# Side-chain swaps in a nanobody against a DUF2620 protein

How does a binder grip a surface of mixed charges, exposed backbone and scattered hydrophobic side chains? Covering polar groups costs them their water, so each needs a suitable partner. That is the problem a nanobody faces on this bacterial DUF2620 domain-containing protein.

Target: MKIAIGGMQKREMEEAVKKACPEAETIVTTDMGAVPLLKDGRADYYFGACESGGGAAISILIGLMGYGKCCTVCKNGGKPNEEEIRKYVKDGKICFGMTVSNIDGTVPVLMKVLLEQENH

Starting nanobody: QVQLVESGGGLVQPGGSLRLSCVASGFTSIFTTMNWFRQAPGKEREFVAGVWYEGDETYYADSVKGRFTVSRDDAKNTVYLQMNSLKPEDTGVYYCKRRDARNNRILWGQGTQVTVSS

The predicted pose of the binder on its target:
Amino acid sequence: MKIAIGGMQKREMEEAVKKACPEAETIVTTDMGAVPLLKDGRADYYFGACESGGGAAISILIGLMGYGKCCTVCKNGGKPNEEEIRKYVKDGKICFGMTVSNIDGTVPVLMKVLLEQENH
Amino acid sequence: QVQLVESGGGLVQPGGSLRLSCVASGFTSIFTTMNWFRQAPGKEREFVAGVWYEGDETYYADSVKGRFTVSRDDAKNTVYLQMNSLKPEDTGVYYCKRRDARNNRILWGQGTQVTVSS
Repeated sequence: MKIAIGGMQKREMEEAVKKACPEAETIVTTDMGAVPLLKDGRADYYFGACESGGGAAISILIGLMGYGKCCTVCKNGGKPNEEEIRKYVKDGKICFGMTVSNIDGTVPVLMKVLLEQENH
Repeated sequence: QVQLVESGGGLVQPGGSLRLSCVASGFTSIFTTMNWFRQAPGKEREFVAGVWYEGDETYYADSVKGRFTVSRDDAKNTVYLQMNSLKPEDTGVYYCKRRDARNNRILWGQGTQVTVSS
């Protein structure tokens, strides 16, 4: 599993991904840099954090990958919802935005759902 | 259940050509991406070529640009990798990887061996 990382607090995001799945490969890049990686399959998913989780970390991806490929999984003041994330993934989402304030709470839930996809 | 089967590998001399095929079983295969990866013994799997279906965009690793070409036959649910001017460095197991658009699952084939040796 290869995760492209953009947005804010990229080191914290990378650490959270590696903690949840030590075998995962991470590619620290930018919003723009992630697009060709996702399109040619060098990256499987994109994680990006911003302050509110309102979409700033995925806005370029929405424009270049399409709205149907992108979602926000945790906003500031909220919690990740595993069933909601599972639905997003089944609907074709591959770019995931979240608040910087809950990277550690969000990434484990998100990685659990994504790992389920690789075993089928 | 969709399965990917690669074929067309073999032993060739340097400068030779091979065409790899990746066939998806299970009929109604709609994909967002298709990629070729390769792995030499003792090395990590590396990207070779890819297709972003929605934009009809193709991508190549620098080491294969100008020598390798991806193509597809959607009616046969098949993607090809035409490999020309083969070098010993191209030796490895070649894997097909696809993302299924219906369920967002990532699928890998079993791989096909390519050996370039005099």

All structures and binding outcomes here are computed, and none has been measured. Numbering is sequential along each chain, not an antibody scheme. Swaps are always in the nanobody, and each design is compared with its parent, the best design so far.

## Design 1: W52D/Y59H

What happens with smaller, more polar residues in CDR2?

Prediction: This is expected to be a much weaker binder. The parent's Trp52 lies against target Lys39, Met65 and Lys69, and its Tyr59 against target Pro36, Lys39 and Asp40. The variant has no reliable pose. Lost aromatic surface is a plausible cause, though neither swap is isolated.

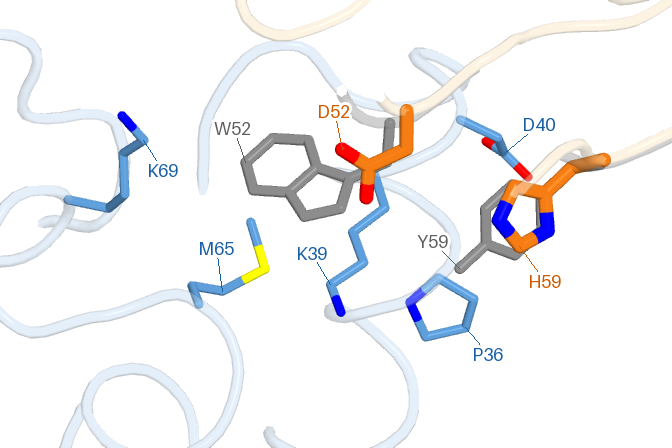
W52D/Y59H overlaid on the parent's pose near target Lys39, Asp40 and Met65, with old side chains gray, new ones orange and target residues blue. In every panel, a dashed line is a polar contact in that particular model; the description keeps to bonds found in a majority of the models.

## Design 2: R99F/N104H

How does CDR3 fare with rings at these positions?

Prediction: The pair is predicted to diminish binding sharply. The parent's Arg99 hydrogen-bonds to the backbone of target Asp44 and touches Ile94, while its Asn104 bonds to the backbone of target Val89 and Lys93. Phenylalanine cannot donate such a bond, and histidine has a different geometry, which may explain why no dependable pose emerges.

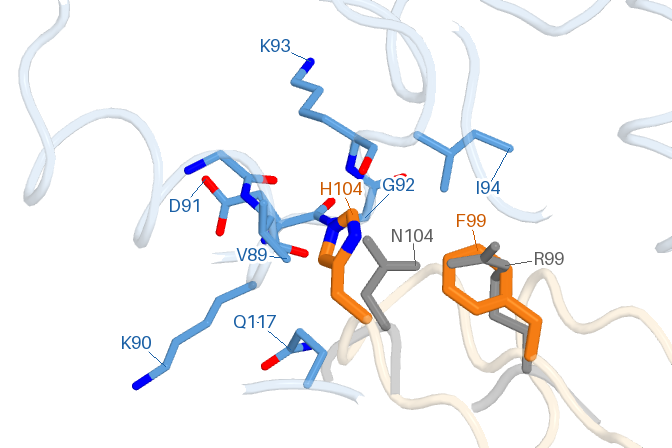
R99F/N104H overlaid on the parent's pose near target Val89, Lys93 and Ile94.

## Design 3: T33S/Y59N

What comes of shrinking a residue in each of CDR1 and CDR2?

Prediction: This design is predicted to bind more tightly and becomes the parent. Ser33, like the threonine, only grazes the target. Asn59 trades tyrosine's broad contact for a hydrogen bond to target Asp40. Nanobody Asn35 and Phe37 settle against target Asp40 and Gly41, respectively, and nanobody Glu44 no longer sits near the like-charged target Glu25. Either swap could be responsible.

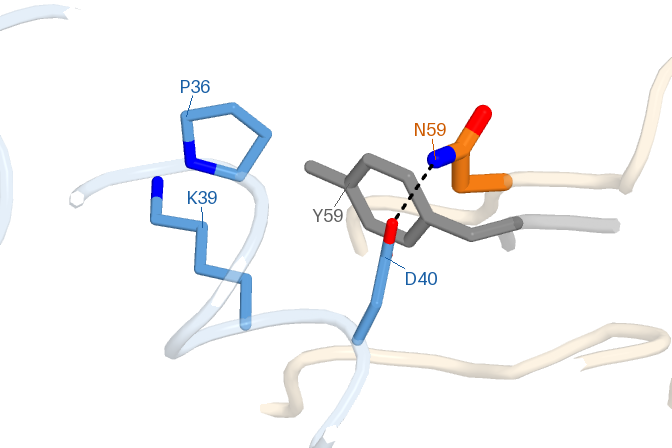
Y59N beside target Pro36, Lys39 and Asp40.

## Design 4: K97H

Can histidine stand in for this CDR3 lysine?

Prediction: The swap is predicted to be strongly deleterious. Lys97 forms a salt bridge with target Asp44 and a hydrogen bond to the backbone of Gly41. Shorter and mostly uncharged, histidine probably cannot do both, and the pose becomes uncertain.

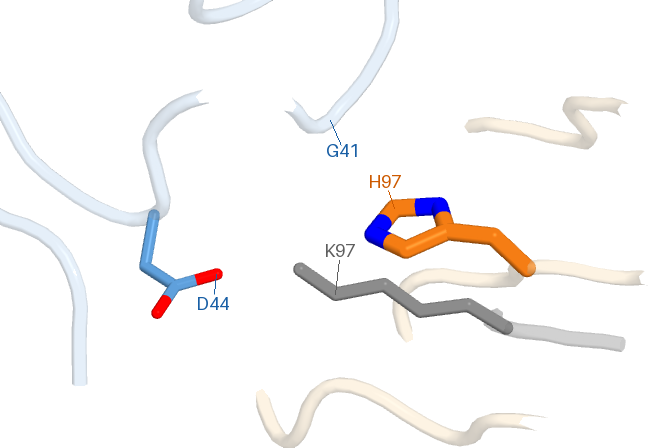
K97H with target Gly41 and Asp44.

## Design 5: T58I/N103T

What do these β-branched replacements in CDR2 and CDR3 do?

Prediction: They are predicted to boost binding, and both carry forward. Position 58 has no consistent target contact before or after. Thr103 only brushes target Gln117, where Asn103 made a hydrogen bond through its backbone, and nanobody Asn59 loses its packing against target Asp40. These contacts do not explain the gain.

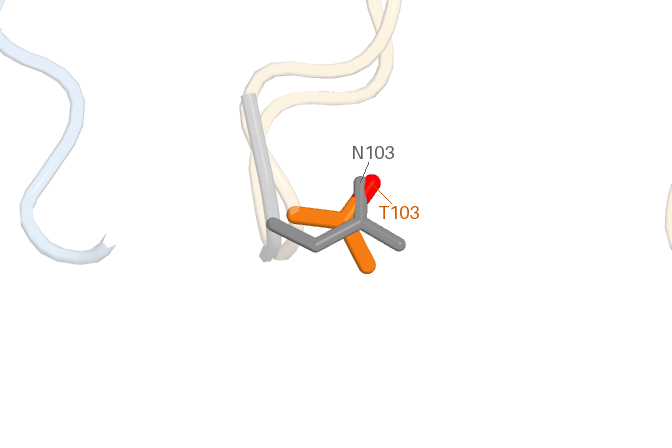
N103T, with no target residue close enough to draw.

## Design 6: N104Y/I106G

What if one CDR3 residue grows while another loses its side chain?

Prediction: Expect a far weaker binder, with no trustworthy pose. Tyrosine may be too bulky to keep Asn104's hydrogen bonds, and glycine removes the side chain with which Ile106 rested against target Asp44. Their effects cannot be separated.

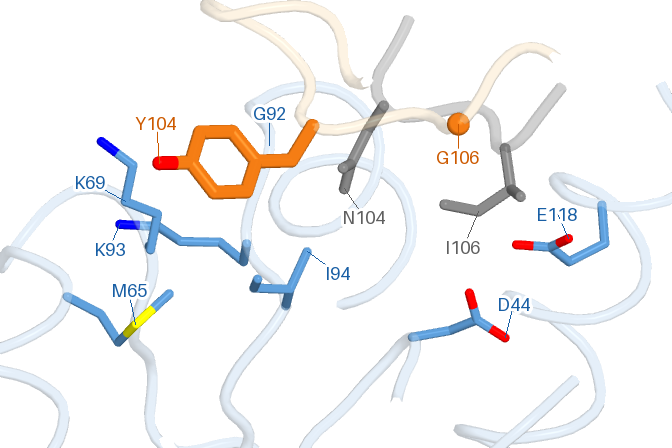
N104Y/I106G near target Asp44, Gly92, Lys93 and Ile94.

## Design 7: S33Q/N35E

How do longer polar side chains suit CDR1?

Prediction: The variant is predicted to bind much more weakly, and its placement is unresolved. In the parent, Ser33 skims target Lys39 and Asn35 contacts target Asp40. Glutamate might be repelled by that aspartate, and glutamine might crowd the site.

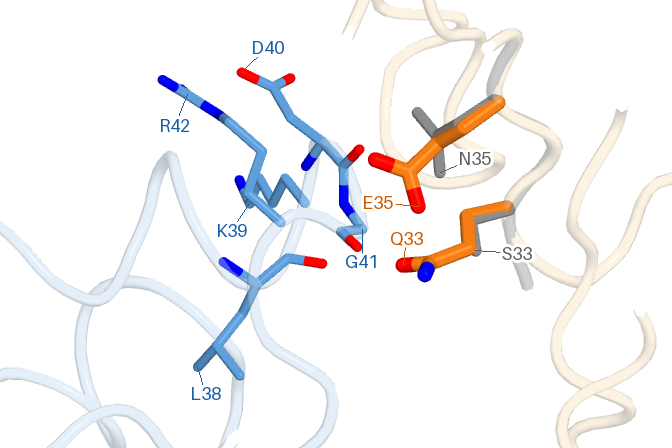
S33Q/N35E overlaid on the parent's pose near target Lys39 and Asp40.

## Design 8: Y53W/R99L

What follows from more hydrophobic residues in CDR2 and CDR3?

Prediction: The pair is predicted to be highly deleterious, leaving no convincing pose. Tyr53 has no stable target contact to lose. Leucine, like phenylalanine earlier, cannot supply Arg99's hydrogen bond to target Asp44. That suggests arginine matters, although it is never swapped alone.

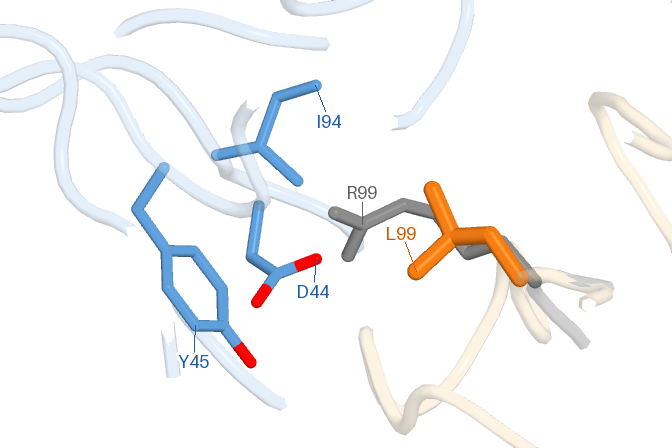
R99L overlaid on the parent's pose near target Asp44, Tyr45 and Ile94.

## Design 9: N104A/R105K

What is the effect of trimming these CDR3 neighbours?

Prediction: This is expected to be a weaker binder. Ala104 still touches target Gly92 but loses the bonds to Val89 and Lys93. Lys105 keeps arginine's hydrogen bond to the backbone of target His120, without its packing there. A new contact between nanobody Thr32 and target Lys69 apparently does not compensate.

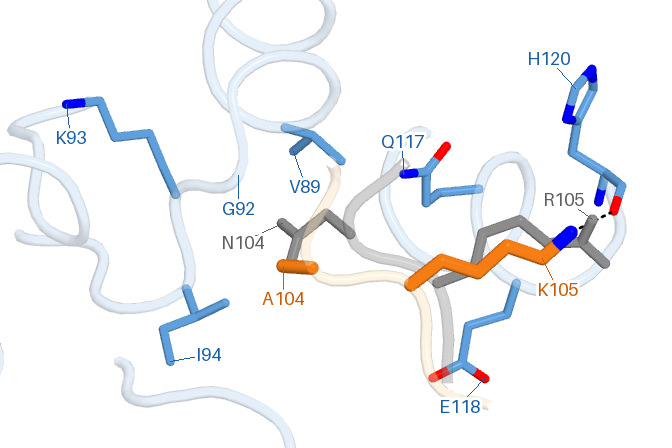
N104A/R105K near target Val89, Gly92, Lys93 and His120.

## Design 10: W52F

Are the aromatic rings interchangeable here in CDR2?

Prediction: Phenylalanine is predicted to diminish binding greatly. It touches target Lys39, Met65 and Lys69 just as tryptophan does, so the contacts alone give no explanation. The larger indole may cover the methionine and the lysines' hydrocarbon stems more fully.

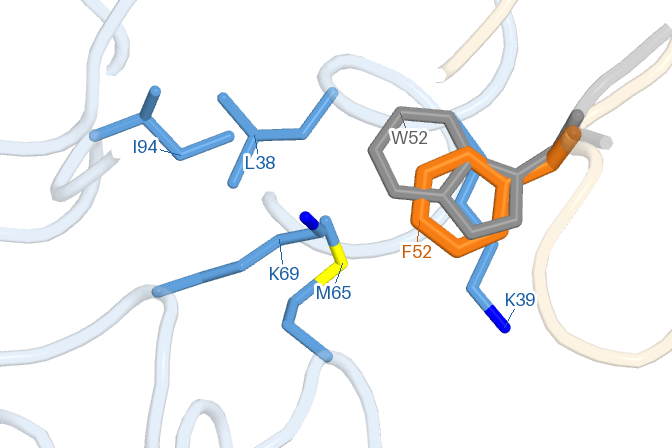
W52F among target Lys39, Met65 and Lys69.

## Design 11: M34N

What does an amide do in place of this CDR1 methionine?

Prediction: The swap is predicted to be beneficial, making this the new parent. Neither residue contacts the target consistently, so any effect is presumably indirect, perhaps through the loop's shape.

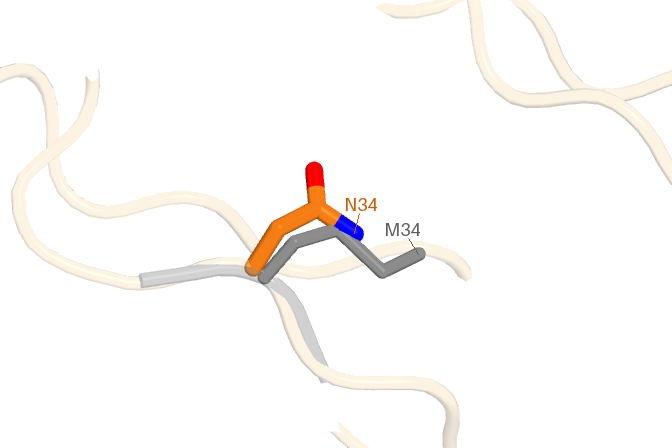
M34N, with no target residue within drawing range.

## Design 12: T32S

What does removing a methyl group from CDR1 do?

Prediction: The design is predicted to bind far more weakly. Threonine and serine both make only glancing contact with target Lys69, which leaves the result unexplained. Threonine's branch might steady the loop.

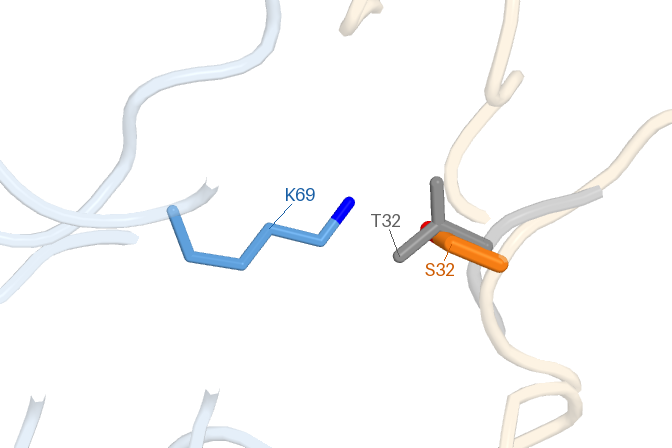
T32S beside target Lys69.

## Design 13: N104I

How does a branched hydrocarbon compare with this CDR3 amide?

Prediction: Isoleucine is predicted to be strongly deleterious. It nestles against target Tyr45, Val89, Gly92 and Ile94, while nanobody Glu54 gains a salt bridge to target Lys69. However, Asn104's hydrogen bonds vanish, and covering target backbone without satisfying it probably costs more than the new contacts return.

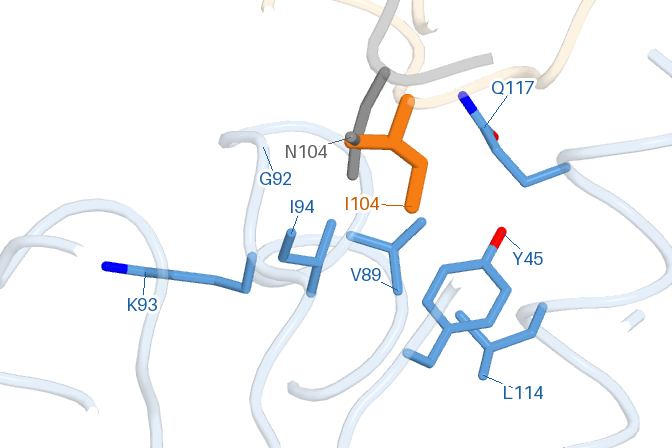
N104I among target Tyr45, Val89, Gly92, Lys93 and Ile94.

## Design 14: N104M

And a flexible hydrocarbon-rich chain at the same position?

Prediction: Methionine is expected to give a weaker binder, though less drastically than isoleucine. It reaches target Lys69, Gly92 and Ile94 but also forfeits the amide's hydrogen bonds, the likely cost. The bond from nanobody Thr103's backbone to target Gln117, present in this parent, also disappears.

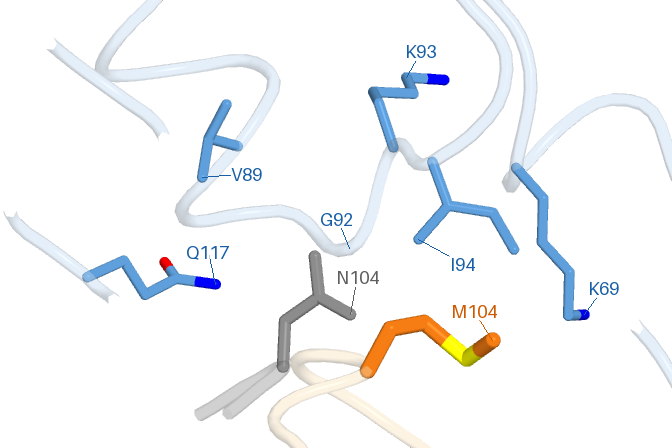
N104M near target Lys69, Gly92 and Ile94.

## Design 15: S33P/E54R

What happens with proline in CDR1 and a charge reversal in CDR2?

Prediction: Together they are predicted to diminish binding severely, and no clear pose remains. The parent's Ser33 and Glu54 merely graze target Lys39 and Met65, respectively. Proline could distort the loop, or arginine could be repelled by nearby target lysines.

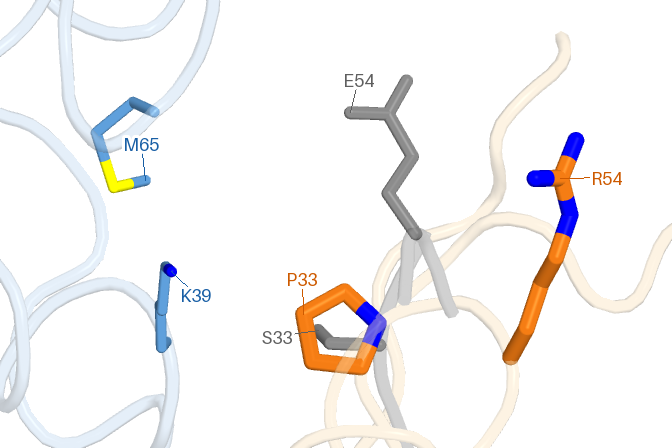
S33P/E54R with target Lys39 and Met65.

## Design 16: K97V/T103I

How does CDR3 respond to these aliphatic side chains?

Prediction: This design is predicted to bind much more weakly and cannot be placed reliably. Valine removes Lys97's salt bridge to target Asp44 and its bond to Gly41, echoing K97H. Thr103 bonds to target Gln117 through its backbone, which isoleucine retains, so position 97 is the likelier cause.

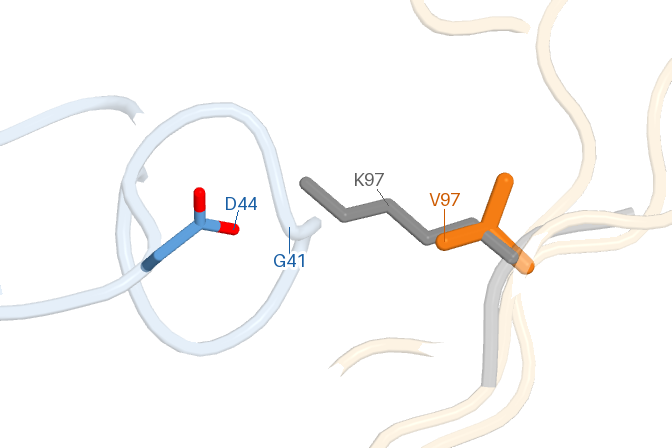
K97V overlaid on the parent's pose near target Gly41 and Asp44.

## The resulting nanobody

Design 11, carrying T33S/M34N/T58I/Y59N/N103T, is the best overall. It is expected to be a much stronger binder than the start, and its interface is modelled with confidence.

Final nanobody: QVQLVESGGGLVQPGGSLRLSCVASGFTSIFTSNNWFRQAPGKEREFVAGVWYEGDEINYADSVKGRFTVSRDDAKNTVYLQMNSLKPEDTGVYYCKRRDARTNRILWGQGTQVTVSS

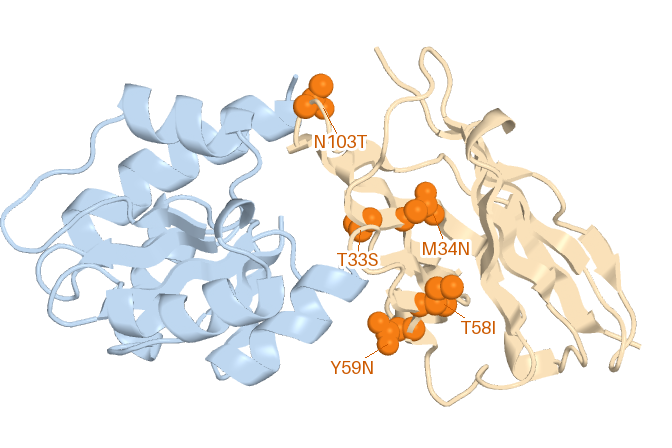
The final complex, with the target pale blue, the nanobody pale orange and side chains that differ from the start as orange spheres.

## What this target wants

The predictions favor hydrogen-bond donors in CDR3 facing the target's exposed backbone: Lys97 for Gly41, Asn104 for Val89 and Lys93, and, less certainly, Arg99 for Asp44. Lys97 also supplies a positive charge for target Asp44.

Around target Lys39, Met65 and Lys69, they favor the large ring of Trp52, with nanobody Glu57 pairing with Lys39. The target's Asp40–Arg42 stretch takes a neutral amide, Asn35, and the framework rings Phe37 and Phe47. Nanobody Thr103 and Arg105 hold the target's C-terminal end.

The predicted gains come from swaps at or beyond the interface's edge, although even there Thr32 is sensitive. The models argue against shrinking Trp52, removing Lys97's charge, trading Asn104's hydrogen bonds for hydrophobic contact and, more tentatively, placing an acid beside target Asp40.